Nanobody variants against the FKBP-type domain of trigger factor

The target is the PPIase FKBP-type domain of Thioalkalivibrio sulfidiphilus trigger factor: GDQVIVDFDGSLDGEAFEGGKGEAMPVELGEGRMLAAFEDQLNGMKPGDEKTIDVPFPEDYPAENLKGKTAQFAIKVREVKEPTLP

The starting nanobody is: QVQLQESGGGLVQAGGSLRLSCTASGRIDSNYLVGWFRQAPGKEREFVATVIWGGGSTDYADSVKGRFTISRDNAKNTVYLQMNSLKPEDTAVYYCAAINILSEMRPENVDYWGQGTQVTVSS

A model of the two together, with the target as the first chain:
């Protein structure tokens, strides 16, 4: 699948949290490596698109501040690329 | 490519303490969880503890809460696991791991694994 390059800024109850912000993160769509609520929302997005999504973290997720909670991620798509290497 | 190198494992009597270290070669982005999994003989790898690389938020498996403490030293690019009040059931190979905070939490989605360090707790 396509590779999407995204910026993201996550919050819990309106407060930014450590580890919630990333820039130019590559995501390989269709690989199932990312939380589904996050990965699925990237389908159909185009460069320059912005979206705030809810990402529910599993009850057993190994980050105490996130487990069982729904964080909000402001997403901005930088690029959408086809795979170009072997 | 980041490499993780564990140290500090060994043999200790029940009730004792050990401190494991995991040093990363290269940059790990702040949106990663870094921590420890362990694998006892005949069992699957299980989560032990994590810390958010860019911050201080931590988490622990129920079996180790109150006994183990994870911490990070920014200057040394290192994560520590302080293991106190060790029990024979803590015997395992301990693996350092780094995984993106937005990943499904499964071993196959871990981006970087260490090679493991043996901890043996005798009764």
């Amino acid at each position: 699948g396509d590779q999407v390059i995204v910026d993201f800024d996550g919050s819990l109850d309106g407060e930014a949290f450590e580890g919630g912000k990333g820039e130019a993160m590559p995501v390989e769509l269709g690989e199932g490596r990312m939380l589904a609520a996050f990965e699925d929302q990237l389908n159909g997005m185009k460069p320059g698109d912005e979206k705030t999504i809810d990402v529910p973290f599993p009850e057993d997720y190994p980050a105490e501040n996130l487990k069982g909670k729904t964080a909000q991620f402001a997403i901005k798509v930088r690029e959408v690329k086809e795979p170009t290497l072997p | 490519q980041v490499q993780l190198q564990e140290s500090g494992g060994g043999l200790v009597q029940a009730g004792g303490s050990l401190r494991l270290s995991c040093t990363a070669s290269g940059r790990i982005d702040s949106n990663y969880l870094v921590g420890w999994f362990r694998q006892a003989p005949g069992k699957e790898r299980e989560f032990v503890a994590t810390v958010i690389w860019g911050g201080g938020s931590t988490d622990y498996a129920d079996s180790v809460k109150g006994r183990f403490t994870i911490s990070r030293d920014n200057a040394k690019n290192t994560v520590y696991l302080q293991m106190n009040s060790l029990k024979p059931e803590d015997t395992a190979v301990y693996y350092c791991a780094a995984i993106n905070i937005l990943s499904e939490m499964r071993p196959e989605n871990v981006d970087y694994w260490g090679q493991g360090t043996q901890v043996t707790v005798s009764s």

The site combines the target's aromatic F8, F38 and F73 with loops around E18–G19, E31–L35 and Y61–K67. Nanobody residues are numbered sequentially, not by an antibody scheme. All structures and binding effects here come from computation rather than experiment. Each variant mutates the incumbent, the best design so far, which stays unless beaten.

1. Problem: What happens to binding with T58E+I101H? Solution: It is predicted to get much weaker. In CDR3, I101 lies against the target's G19, Y61 and L66, while T58 in CDR2 only grazes target E64. Polar histidine may suit that greasy spot poorly, but the variant yields no reliable complex to inspect.

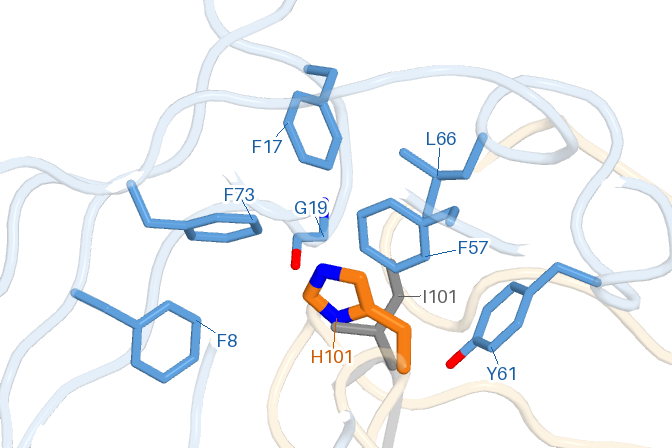
I101H near target G19, Y61 and L66, with the old side chain gray, the new one orange and target residues blue. Here and below, any dashes link polar atoms that lie close in one sampled model; a bond that most other predictions lack is treated as absent in the text.

2. Problem: How is G55E+D59M expected to bind relative to the incumbent? Solution: Likely far worse. In CDR2, methionine gives up D59's salt bridge to target K67 and its contacts with A63 and E64. E55 meets the target's E18, acid against acid. Either change could be costly.

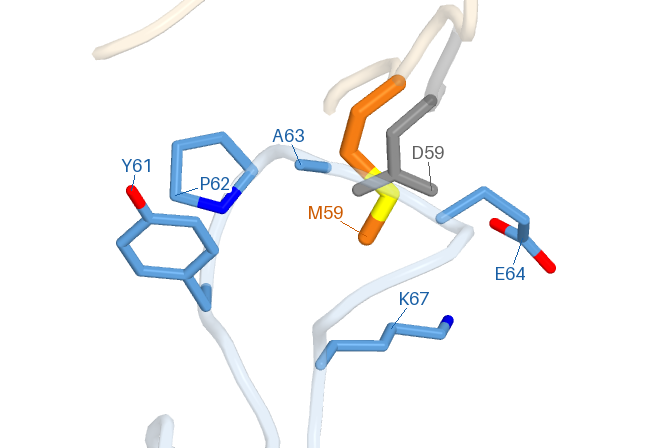
D59M beside target P62, A63, E64 and K67.

3. Problem: How would binding shift with G55R+D59Q? Solution: It would probably weaken greatly. R55 hydrogen-bonds through its backbone to target E18, while neutral Q59 touches K67 without a salt bridge. Reversing the charge introduced at 55 brings no rescue, suggesting that the lost glycine or aspartate matters more.

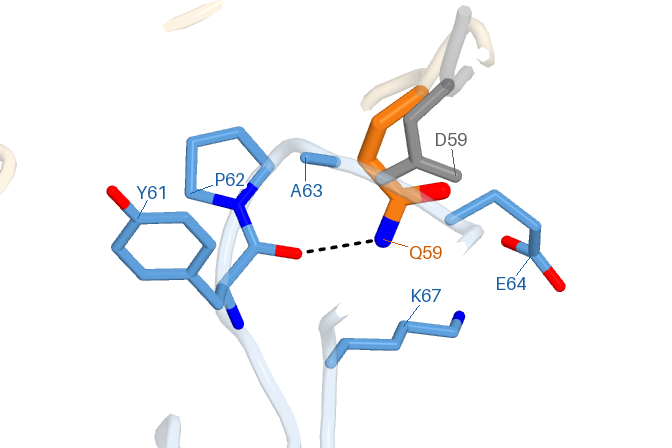
D59Q beside target P62, A63, E64 and K67.

4. Problem: What happens to binding with G54N+M105Y? Solution: It is predicted to stay roughly unchanged, so the incumbent remains. N54 in CDR2 just brushes target E18. In CDR3, tyrosine keeps methionine's contact with target P62 but loses Y61, while binder S30 gains a hydrogen bond to target K21. Gains and losses may cancel.

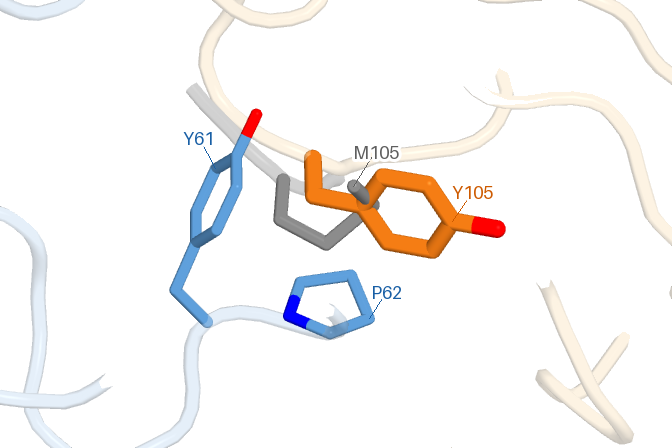
M105Y beside target Y61 and P62.

5. Problem: How is D59N+I101A expected to compare? Solution: Binding is likely severely impaired. N59 hydrogen-bonds to the target's E64 backbone but loses the K67 salt bridge. A101 keeps its backbone bond to target Y61, yet no longer rests against G19, Y61 or L66. Hydrogen bonds apparently cannot replace the missing charge and bulk.

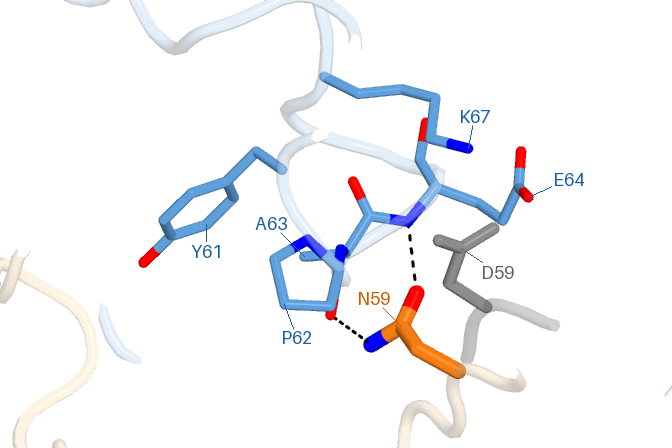
D59N beside target A63, E64 and K67.

6. Problem: How would binding shift with S57N+N109K? Solution: It would probably strengthen, and both mutations carry forward. Position 57 in CDR2 loses its hydrogen bond to target N65. In CDR3, the longer K109 keeps its hold on target R33, lies along G32 and hydrogen-bonds to the E31 backbone. That reach may explain the gain, though neither mutation is tested alone.

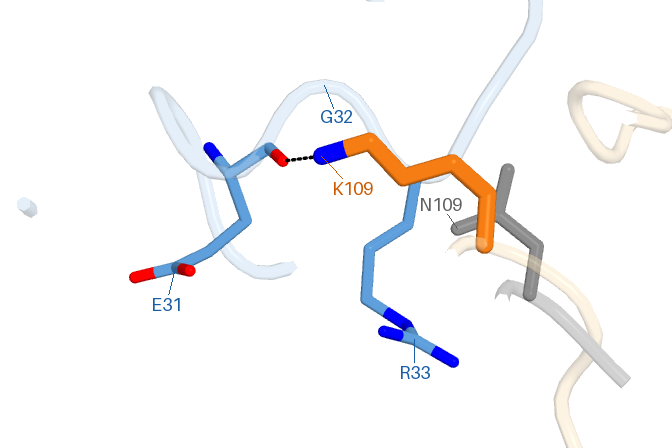
N109K beside target E31, G32 and R33.

7. Problem: What happens to binding with I52Y+N100S? Solution: It is predicted to weaken. Y52 in CDR2 trades target E18 for G19, A63 and a hydrogen bond to N65. In CDR3, the shorter S100 only skims target M34, and neighboring I101 loses target G19 and L66. Disturbed CDR3 packing may outweigh the tyrosine's additions.

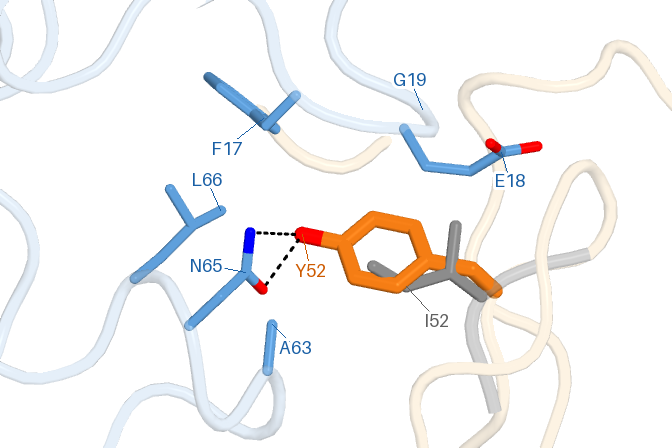
I52Y among target E18, G19, A63 and N65.

8. Problem: How is S103G+M105P expected to compare? Solution: Binding is likely improved, making this the incumbent. G103 drops serine's hydrogen bond to target R33 but keeps the backbone bond to Y61. P105 retains methionine's contacts with target Y61 and P62. Binder N100 gains a backbone bond to Y61, and L102 reaches target V55. Flexible glycine and rigid proline may together settle CDR3 into a better shape.

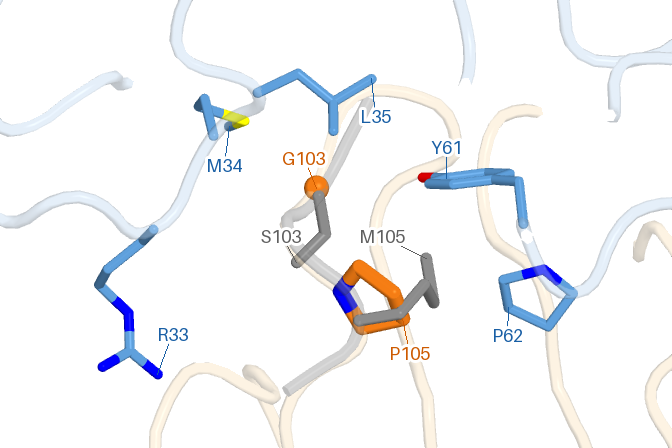
S103G and M105P near target R33, Y61 and P62.

9. Problem: How would binding shift with G55N+K109F? Solution: It would likely weaken sharply. N55 hydrogen-bonds to the target's E18 backbone. F109 lies against target G32 and R33 but loses lysine's hydrogen bonds to E31 and R33. An aromatic ring seems ill suited to this polar loop, although replacing G55 may also hurt.

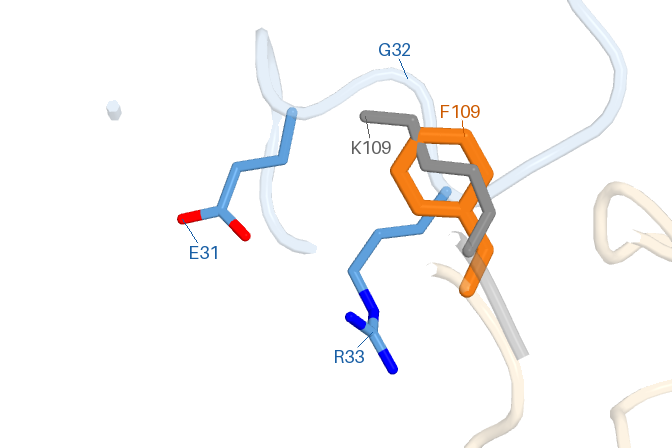
K109F beside target E31, G32 and R33.

10. Problem: What happens to binding with N31D+D111R? Solution: It is predicted to improve, and both mutations are kept. D31 in CDR1 adds target G22 to its contacts with F8 and G19. R111 in CDR3 touches target R33, replacing aspartate's salt bridge. Binder N100 also reaches target M25, and I101 reaches F8. Closer seating may help, but the contacts do not explain why losing this bridge is tolerated.

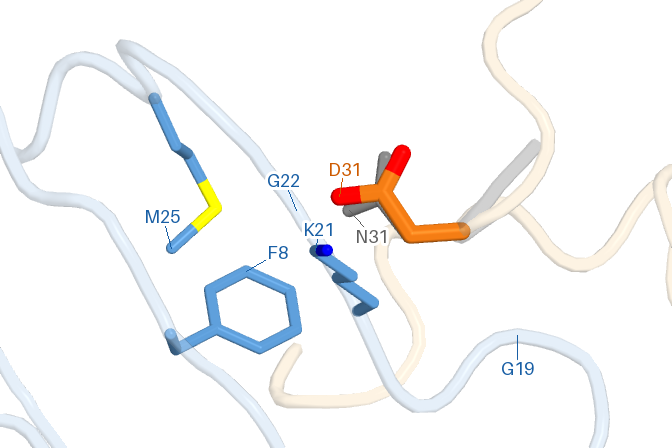
N31D near target F8, G19 and G22.

11. Problem: How is D31G+G55R expected to compare? Solution: Binding is likely much poorer. G31 exchanges aspartate's packing against target F8, G19 and G22 for backbone hydrogen bonds with G19 and K21. R55 contacts target E18. Every G55 replacement accompanies a large drop, hinting that this turn needs glycine, although each has a partner mutation.

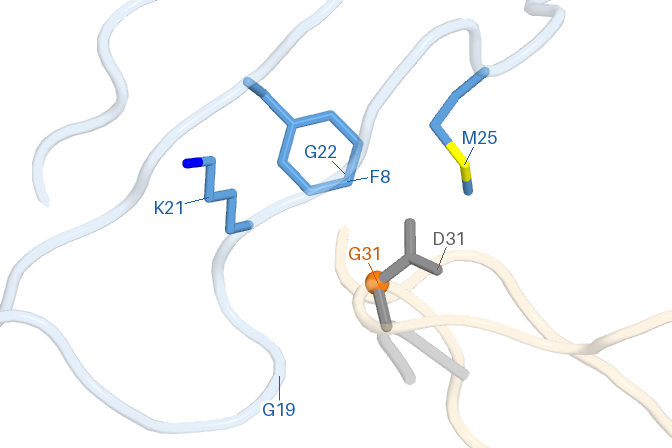
D31G near target F8, G19, K21 and G22.

12. Problem: How would binding shift with I101L+L102F? Solution: It would probably weaken greatly. L101 loses target F8 and G19 while gaining F73. F102 stays among the target's F8, F38 and F73 but swaps V55 for M25. Both remain hydrophobic, so this pocket appears to select for shape too.

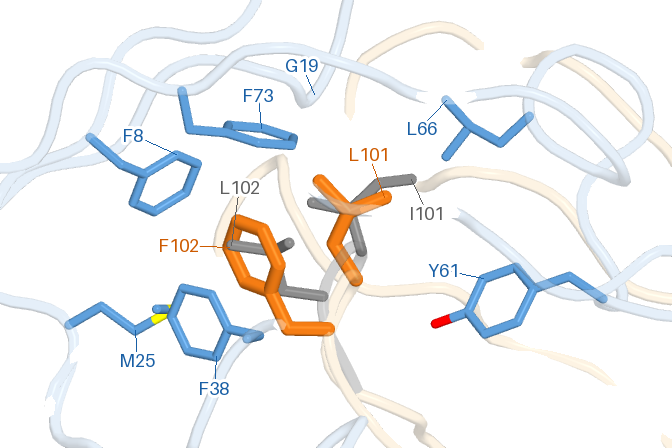
I101L and L102F among target F8, F38, L66 and F73.

13. Problem: What happens to binding with D59V+G103H? Solution: It is predicted to fall steeply, and no dependable binding arrangement emerges. Valine cannot reproduce D59's salt bridge to target K67, and histidine adds bulk where G103's backbone meets target Y61. Either could be responsible.

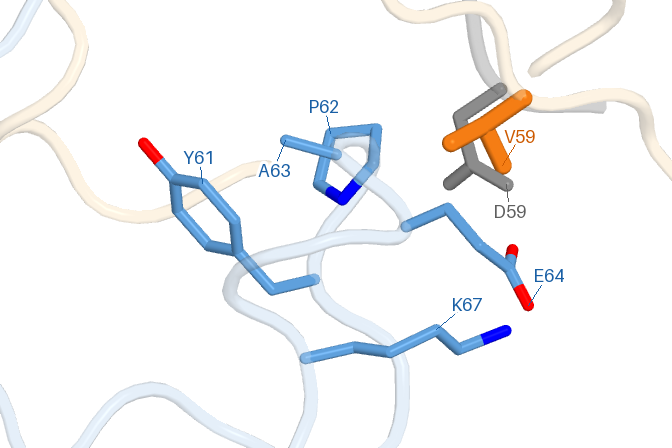
D59V beside target P62, E64 and K67.

14. Problem: How is L33F+G103A expected to compare? Solution: Binding is likely heavily impaired. F33 in CDR1 keeps leucine's contacts with target Y61 and P62, and A103 keeps the backbone bond to Y61. However, binder N100 loses its hold on target M34 and Y61. Added bulk at either position may displace CDR3.

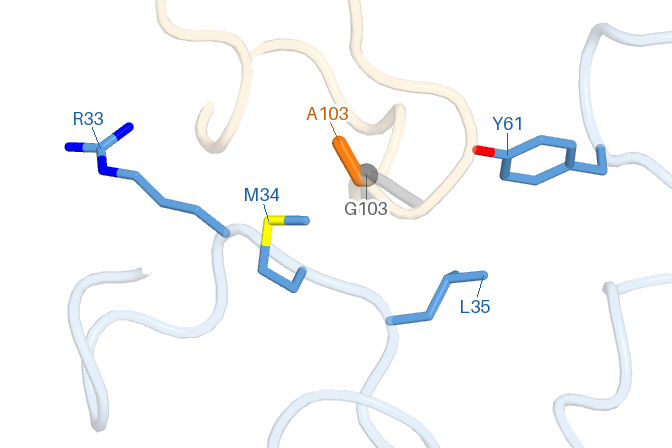
G103A near target R33, M34, L35 and Y61.

15. Problem: How would binding shift with D31S+P105M? Solution: It would likely weaken. S31 keeps target F8 but loses G19 and G22. M105 touches target Y61 and P62 as proline does, yet binder D59 and K109 lose their hydrogen bonds to target A63 and E31. A smaller residue at 31 or a looser CDR3 could be the cause.

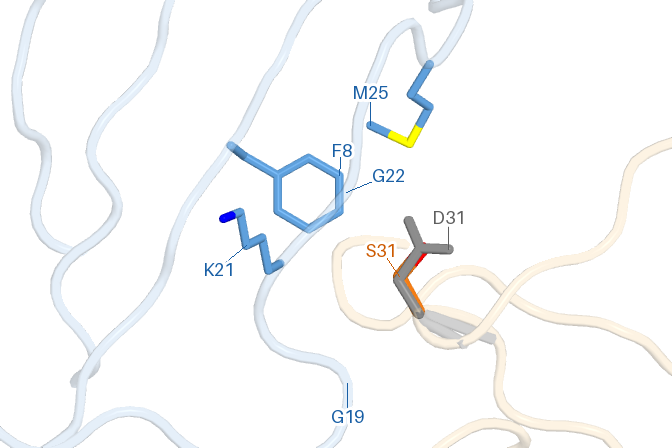
D31S near target F8, G19 and G22.

16. Problem: What happens to binding with D31L+L102F? Solution: It is predicted to get far weaker, with no trustworthy complex. Leucine puts a greasy side chain beside target G19 and G22, and phenylalanine enlarges the residue in the target's aromatic pocket. Both L102F variants fare badly, which suggests crowding without isolating it.

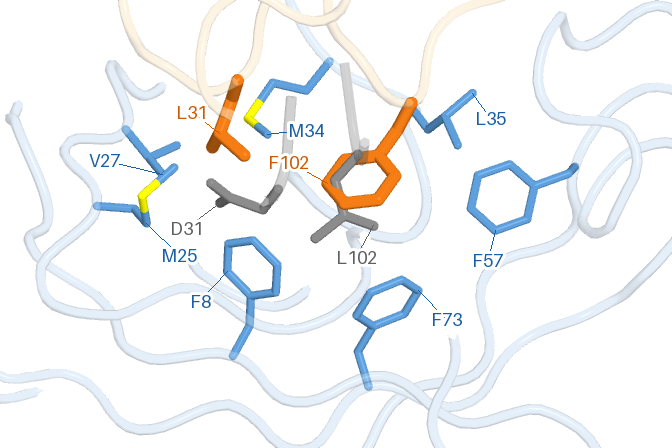
D31L and L102F with target F8, M25, L35 and F73.

The best design is variant 10, carrying N31D+S57N+S103G+M105P+N109K+D111R. It has a confidently modelled interface and is predicted to bind far better than the start.

Its sequence is: QVQLQESGGGLVQAGGSLRLSCTASGRIDSDYLVGWFRQAPGKEREFVATVIWGGGNTDYADSVKGRFTISRDNAKNTVYLQMNSLKPEDTAVYYCAAINILGEPRPEKVRYWGQGTQVTVSS

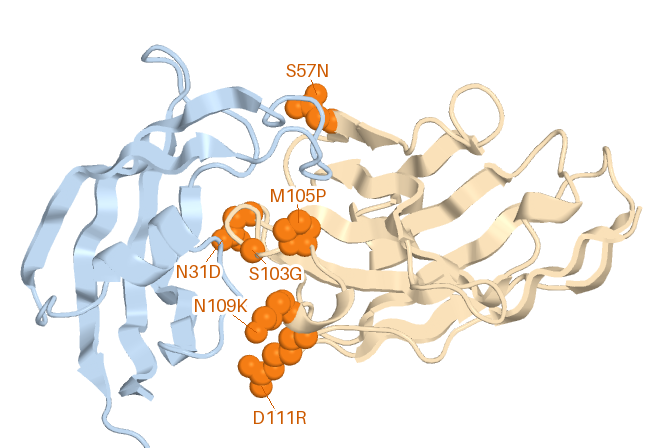
The final complex, with the target pale blue, the binder pale orange and side chains that differ from the start as orange spheres.

What does this target want? Since the mutations come in pairs, single-position preferences are inferences. The predictions favor a precisely shaped hydrophobic CDR3 tip: I101 against target F8, G19 and L66, and L102 among F8, F38, V55 and F73. Around it, they favor N100 and G103 bonding through their backbones to target Y61, and P105 against Y61 and P62.

At the rim, they favor acidic D59 paired with target K67, long polar K109 reaching the target's E31 backbone, and D31 beside target G19 and G22. They argue against neutralizing D59, replacing G55, reshaping I101, enlarging L102 or G103, and putting aromatic rings at binder positions 33, 52 or 109.